# Designing a minibinder against a Noviherbaspirillum histidine phosphatase family protein

The target is a histidine phosphatase family protein from Noviherbaspirillum.

Target sequence: MELILWRHAEAVPGTPDADRPLTEAGKRQAAAMAAWLRPRLPAGIRILVSPATRARQTADALGQPYELCDAITKEQPATELMNAADWPSNPRHVMLVGHQPAFGELVAMILGTSVGKWDMAKGGIWWFSDRQETEKTEVFVKAVLGPEMLLQDGEAATK

Starting binder sequence: SIPGRRVFEVEVEVNGRRRRVAFIVPADIPENYPVERINLAGPVTVEELRAARAELERLIAAQ

The two are predicted to dock like this:
């Protein structure tokens, strides 16, 4: 079963925090990552999105239905994110669209304490797979990707 | 193939088996490349990732 963590893209500073929209750069980050995700997403993936405007705007770039989820708002700890995902216990693919630092904490929980210094780009993903292709369940890291690896930085390389 | 980016393979040994882990890196890896913010197209196991990040960090420090 697949678990995808998608951090919201770059957002405008300001108050109230929940209403901060994506910047223009944030919109490009979300669009680039959505274009990469769309042909790769497993069928029937459940998409849970933080109610924060910036998370909703990020997820909107996918162009498919999602559910708002209060359990993954900015203030929630990684344990609440794990409970909301119900992964891998629930035999369903899941994507969370949400926030640091809880996503980094969740990555550390999945990878173990010895790898607790993991960062995550705005608009970036961590993709885990729980596979039983062999005699035991094993967790794989399928992709780790920031939108900077998908974007041209606005300065096209003239060739 | 993404312009200005390349696949950089790191070989590691995990449980007596040799594995290759492919990172997506800038064409010229900078001296201060932030190994805590990797880019990777796997799949890899957790142990393979730990070993590969440690080896990537070592290779960067040696340049």
């Amino acid at each position: 079963m697949e678990l995808i963590l998608w951090r919201h893209a770059e957002a405008v500073p300001g108050t109230p925090d929940a209403d901060r929209p994506l910047t223009e750069a944030g919109k490009r980050q979300a669009a680039a990552m959505a274009a990469w995700l769309r042909p790769r997403l497993p069928a029937g993936i459940r998409i849970l999105v933080s109610p924060a405007t910036r998370a909703r705007q990020t997820a909107d770039a996918l162009g498919q239905p999602y559910e708002l989820c209060d359990a993954i708002t900015k203030e929630q700890p990684a344990t609440e994110l794990m409970n909301a995902a119900d992964w891998p216990s629930n035999p369903r693919h899941v994507m969370l669209v949400g926030h640091q630092p809880a996503f980094g904490e969740l990555v550390a929980m999945i990878l173990g304490t010895s790898v607790g210094k993991w960062d995550m780009a705005k608009g970036g993903i961590w993709w885990f797979s729980d596979r039983q292709e062999t005699e035991k369940t094993e967790v794989f890291v399928k992709a780790v990707l920031g939108p900077e690896m998908l974007l041209q930085d606005g300065e096209a390389a003239t060739k | 193939s993404i312009p200005g980016r390349r696949v950089f393979e790191v070989e590691v040994e995990v449980n007596g088996r040799r594995r290759r882990v492919a990172f997506i890196v800038p064409a010229d890896i900078p001296e201060n490349y932030p190994v805590e913010r990797i880019n990777l197209a796997g799949p890899v196991t957790v142990e393979e990732l730990r070993a590969a990040r440690a080896e990537l960090e070592r290779l960067i420090a040696a340049q």

Nothing here is measured at the bench: all structures and effects on binding are computed predictions.

## L to Y at position 40

With the starting design as the baseline, what happens when binder loop residue L40 becomes Y?

Result: The mutant ranks far worse. L40 makes a backbone-to-backbone hydrogen bond with target V144, while the Y40 binder cannot be placed reliably on the target. Tyrosine has the same backbone groups, so the trouble presumably starts with its larger side chain.

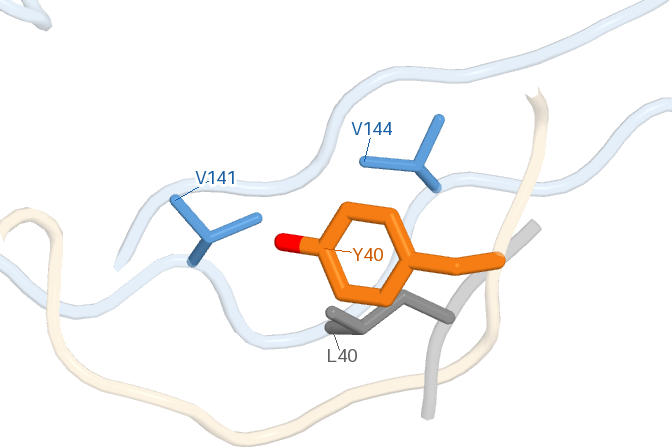
L to Y at position 40, with the old side chain in gray, the new one in orange, and target V141 and V144 in blue. These views use one predicted model apiece and draw its polar contacts as dashes; the discussion ignores those that don't recur across predictions.

## L to E at position 40

How does a negatively charged E fare at the same loop position?

Result: It also ranks far worse. The modelled complex becomes uncertain, and with it the backbone bond to target V144. A carboxylate may be poorly suited to this hydrophobic stretch of target strand.

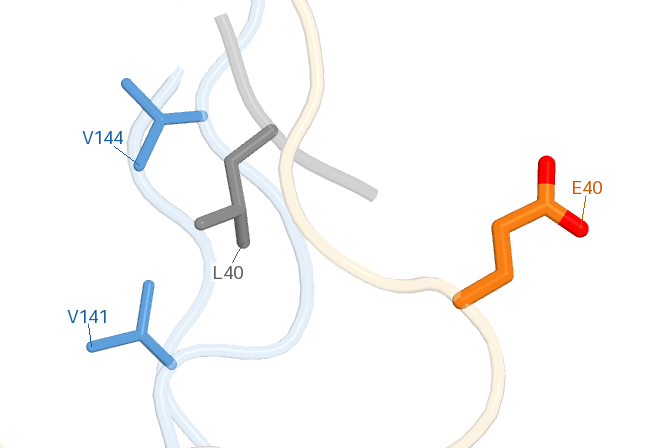
L to E at position 40, overlaid on the baseline pose near target V141 and V144.

## P to W at position 3

Near the binder's N terminus, what does exchanging the loop residue P3 for a bulky W do?

Result: The replacement ranks far worse. P3 has no persistent contact with the target, yet W3 leaves the binder without a dependable docking position. The contacts do not explain this loss.

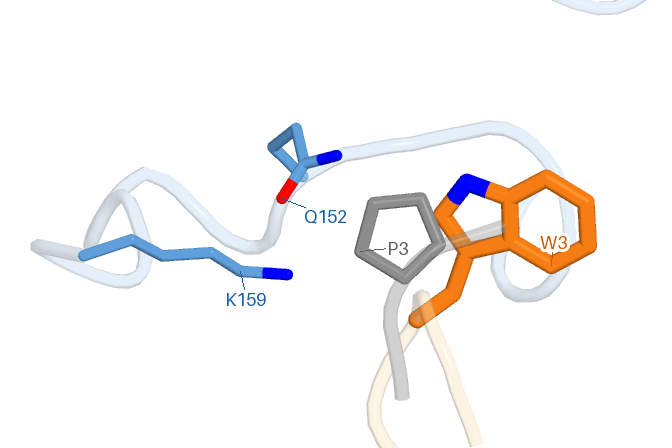
P to W at position 3, overlaid on the baseline pose with target Q152 and K159.

## V to E at position 25

Suppose V25, in the binder's second strand, becomes E. Which way does the ranking move?

Result: This mutant ranks far worse. V25 only grazes target M149, and no trustworthy arrangement emerges with E25. Valine favors strands and packs well against nonpolar groups, so the charge may disturb the binder's own structure.

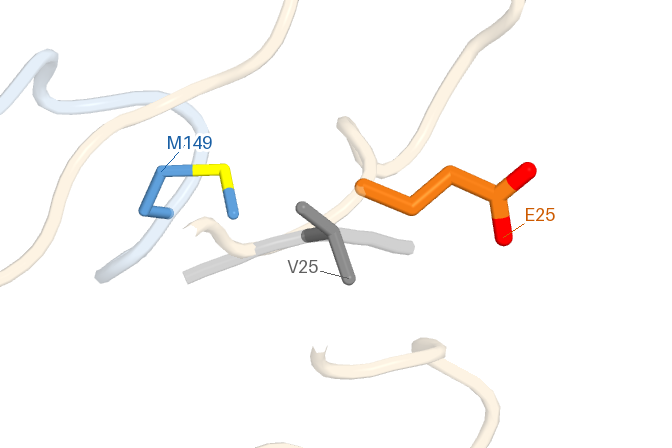
V to E at position 25, superimposed on the baseline pose beside target M149.

## V to Q at position 44

What follows when binder loop residue V44 gives way to the longer, polar Q?

Result: The design ranks far worse. V44 pairs its backbone with that of target V141, whereas the mutant's placement is unresolved. A compact, branched side chain may help hold the loop in shape for that hydrogen bond.

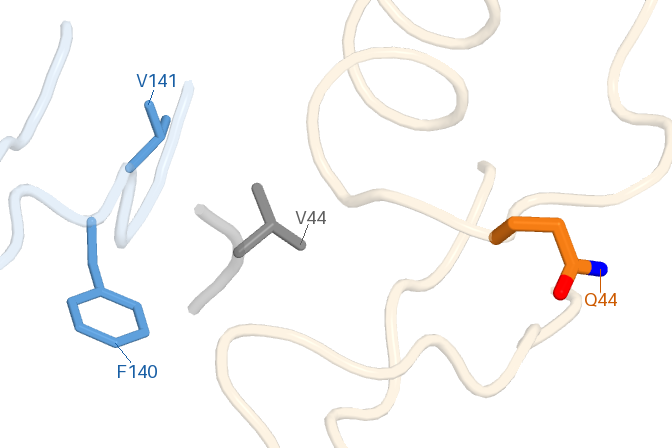
V to Q at position 44, superimposed on the baseline pose with target F140 and V141.

## L to T at position 40

Back at binder position 40, how does a small, uncharged T compare with L?

Result: T ranks far worse, so the starting design remains the baseline. Again, a pose with a backbone bond to target V144 gives way to an uncertain one. Aromatic, acidic and small polar replacements all lose here, suggesting that leucine's shape and nonpolar character both matter.

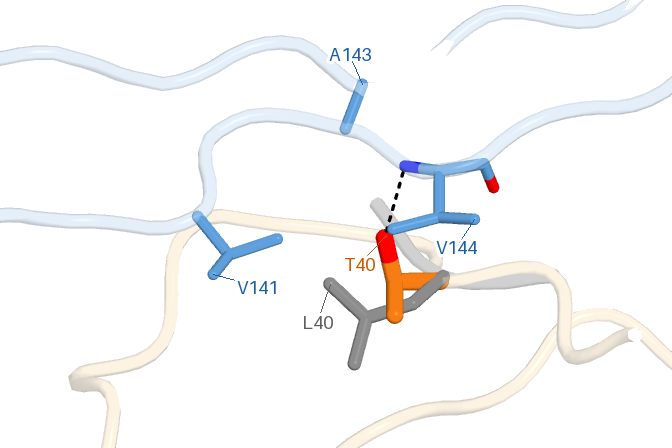
L to T at position 40, with target V141, A143 and V144.

## R to N at position 37

In the binder's third strand, what comes of trading the long, positive R37 for a short, neutral N?

Result: The mutant ranks far better and becomes the baseline. R37 lies against target D119 and A121 and forms a salt bridge with D119. N37 instead hydrogen bonds to the backbone of target G146 and rests against M149, which binder I2 now touches too.

The neighbors also change partners: binder I38 now makes a backbone bond with target V144, and binder V35 makes them with target K117 and D119. The short amide, well suited to bonding with a backbone, seems to favor a shifted alignment that is worth more than the salt bridge.

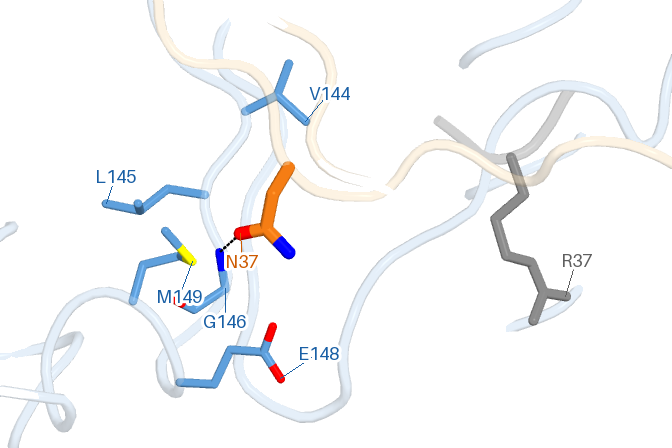
R to N at position 37, with the old binder overlaid on the new pose beside target V144, L145, G146, E148 and M149.

## I to M at position 38

With N37 carried forward, what if its strand neighbor I38 becomes M?

Result: This replacement ranks far worse. M38 keeps both the backbone bond and the packing with target V144, and also reaches target W126. Elsewhere, binder R53 no longer sits close to the like charge of target K117. These changes look harmless and do not account for the drop. Perhaps branched isoleucine braces the strand better than flexible methionine.

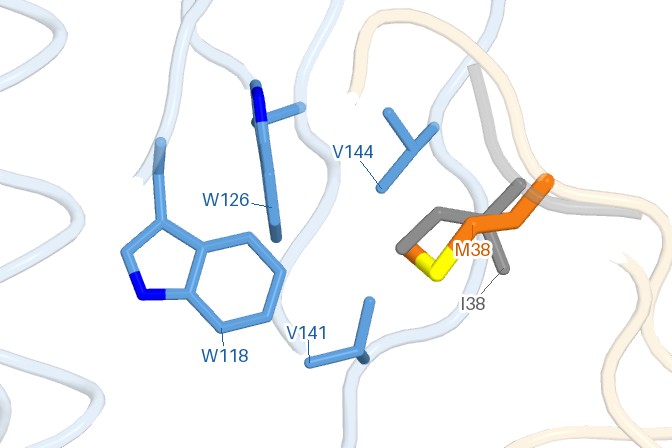
I to M at position 38, among target W118, W126, V141 and V144.

## V to A at position 35

What is the effect of trimming binder loop residue V35 to A?

Result: The trimmed design ranks far worse. V35 bonds through its backbone to target K117 and D119 and leans on W118; with A35, the prediction settles on no reliable complex. Valine's nonpolar bulk against the tryptophan ring probably helps keep those backbone groups aligned.

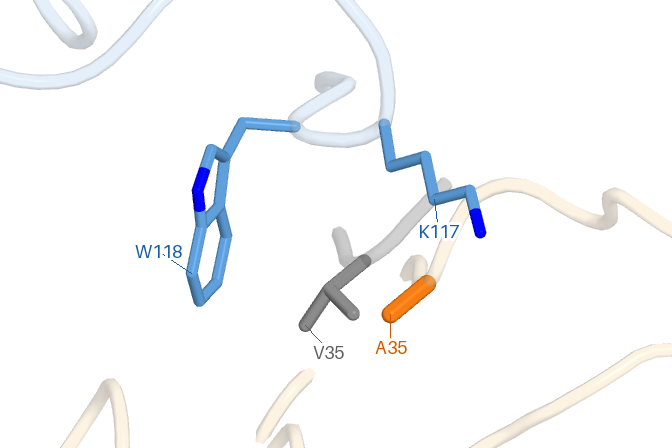
V to A at position 35, next to target K117 and W118.

## V to Y at position 44

How does the binder's loop respond to an aromatic Y in place of V44?

Result: The mutant ranks worse. The backbone bond with target V141 survives, but contacts change farther away. Binder N37 gains packing with target M120, binder I38 loses its packing with target V144, and binder R53 draws away from target K117. Since Q also loses here on the earlier baseline, longer side chains may alter how this loop seats the binder.

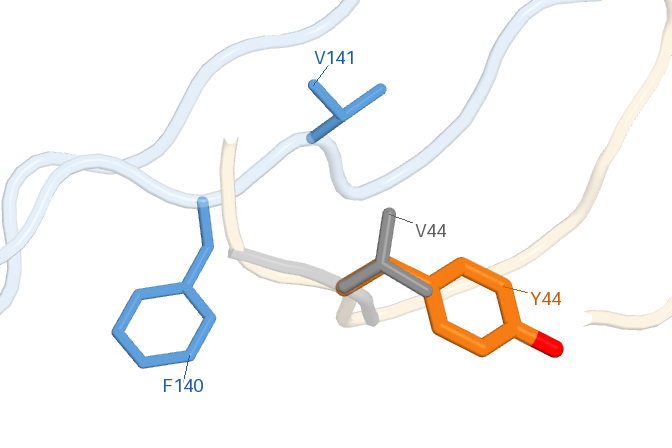
V to Y at position 44, beside target F140 and V141.

## R to Y at position 53

Moving to the binder's helix, what happens if R53 becomes Y?

Result: The two rank about the same, and R53 stays. Arginine hydrogen bonds to the backbone of target K117 but brings a positive charge near that lysine. Y53 has neither the bond nor the repulsion and still lies against target K117 and W118, while binder P34 gains contact with target D119. The gains and losses plausibly cancel.

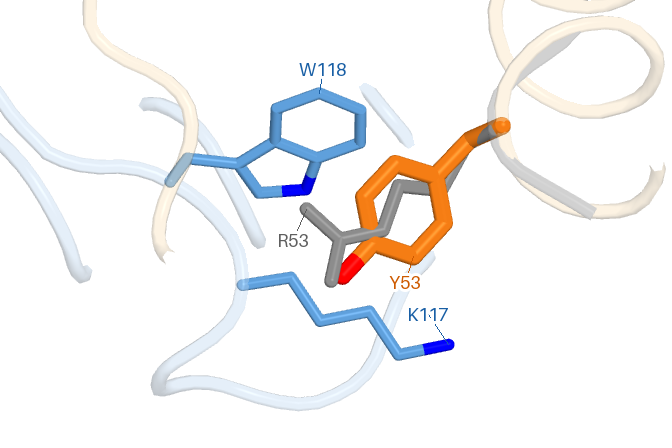
R to Y at position 53, with target K117 and W118.

## E to D at position 36

D keeps the charge of binder loop residue E36 but is one carbon shorter. How does it rank?

Result: It ranks far worse. E36 nestles against target D119, M120 and A121 despite sharing the negative charge of D119, whereas D36 only brushes D119. Other contacts go too: binder P43 with target F140, binder R50 with target T113, and the backbone bond from binder V46 to target V139. Keeping an unfavorable charge while giving up packing may displace the whole binder.

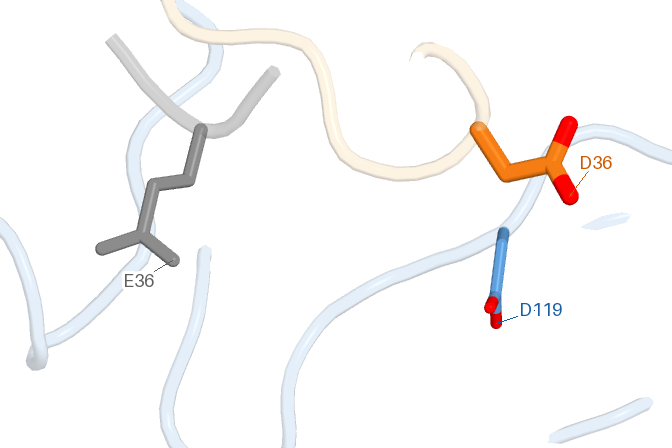
E to D at position 36, with the old binder superimposed on the new pose near target D119.

## E to A at position 36

And if the same E36 becomes a small, neutral A?

Result: The mutant ranks better and is the new baseline. A36 still touches target D119 and M120, though no longer A121, and binder N37 gains a hydrogen bond to target E148. Because shortening to D loses while A wins, removing the negative charge beside D119 is a likelier cause than size alone.

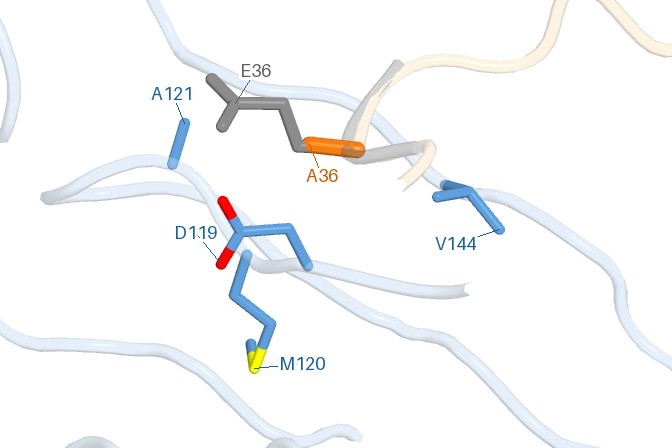
E to A at position 36, with target D119, M120, A121 and V144.

## R to T at position 5

With A36 and N37 in place, what does changing R5 to T do in the binder's first strand?

Result: The ranking is essentially unchanged, and the baseline keeps R5. Arginine forms a salt bridge with target E148, while T5 has no lasting target contact. That ion pair apparently adds little to predicted binding, as is common when water competes for the charges.

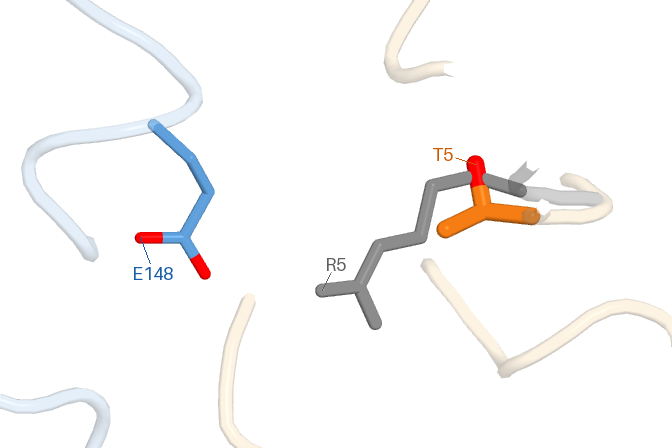
R to T at position 5, near target E148.

## V to M at position 46

In the binder's helix, how does a longer hydrophobic M compare with V46?

Result: M ranks worse, so V46 is retained. Both residues contact target L111 and V139 and keep the backbone bond with V139. M46 also reaches target I110, and binder I2 picks up target Q152. The added contacts leave the decline unexplained, although holding a flexible methionine in place may carry a cost.

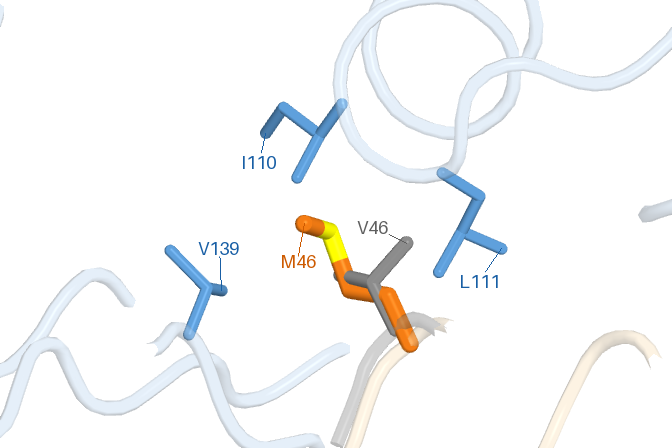
V to M at position 46, among target I110, L111 and V139.

## E to Q at position 57

Farther along the helix, what happens when binder E57 becomes its neutral counterpart, Q?

Result: The replacement ranks worse and is not kept. E57 forms a salt bridge with target K117, but Q57 makes no consistent contact with the target. The side chains are similar in size, which points to the negative charge as the useful feature.

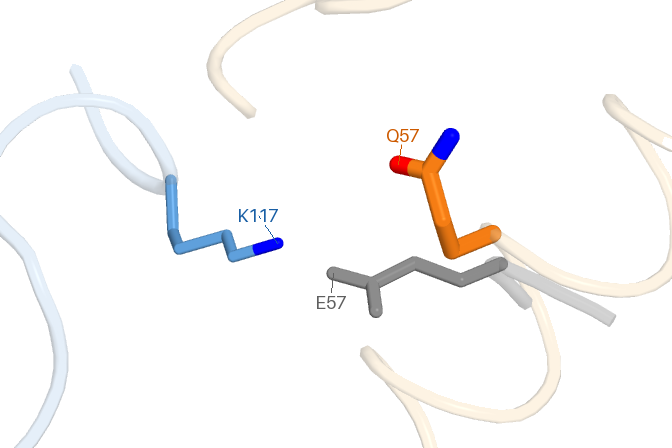
E to Q at position 57, beside target K117.

## The resulting design

The best design carries R to N at position 37 and E to A at position 36. It ranks far better than the start, and its interface is predicted with confidence.

Final binder sequence: SIPGRRVFEVEVEVNGRRRRVAFIVPADIPENYPVANINLAGPVTVEELRAARAELERLIAAQ

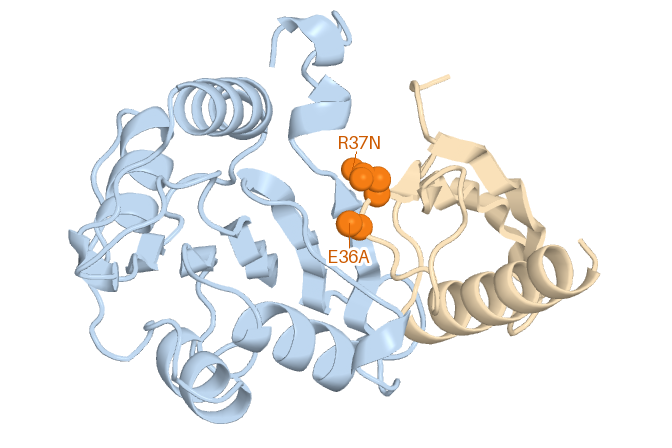
The whole final complex, with the target in pale blue, the binder in pale orange, and the changed side chains A36 and N37 as orange spheres.

## What does this target want from a binder?

The predictions favor backbone pairing supported by nonpolar side chains. Binder V35 pairs with target K117 and D119, I38 with target V144, V44 with target V141, and V46 with target V139. At each of these positions, the branched residue ranks above every replacement tried. Leucine is favored at binder position 40, tested only in the starting design. Binder L49 sits against target L111, W118, W126 and V141, although no mutant tests its role.

Among the polar contacts, the predictions favor a short amide at binder position 37 to meet target G146 and E148, a small neutral residue at position 36 beside target D119, and an acid at position 57 opposite target K117. There is more latitude at position 5, which tolerates T, and position 53, which tolerates Y.

The predictions disfavor an acid at binder positions 25, 36 and 40, W at position 3, trimming V35, longer side chains at position 44, and M at positions 38 and 46. On this target, a side chain that reaches more residues does not necessarily improve predicted binding, and compact residues that appear to support the backbone pairing are the safer choice.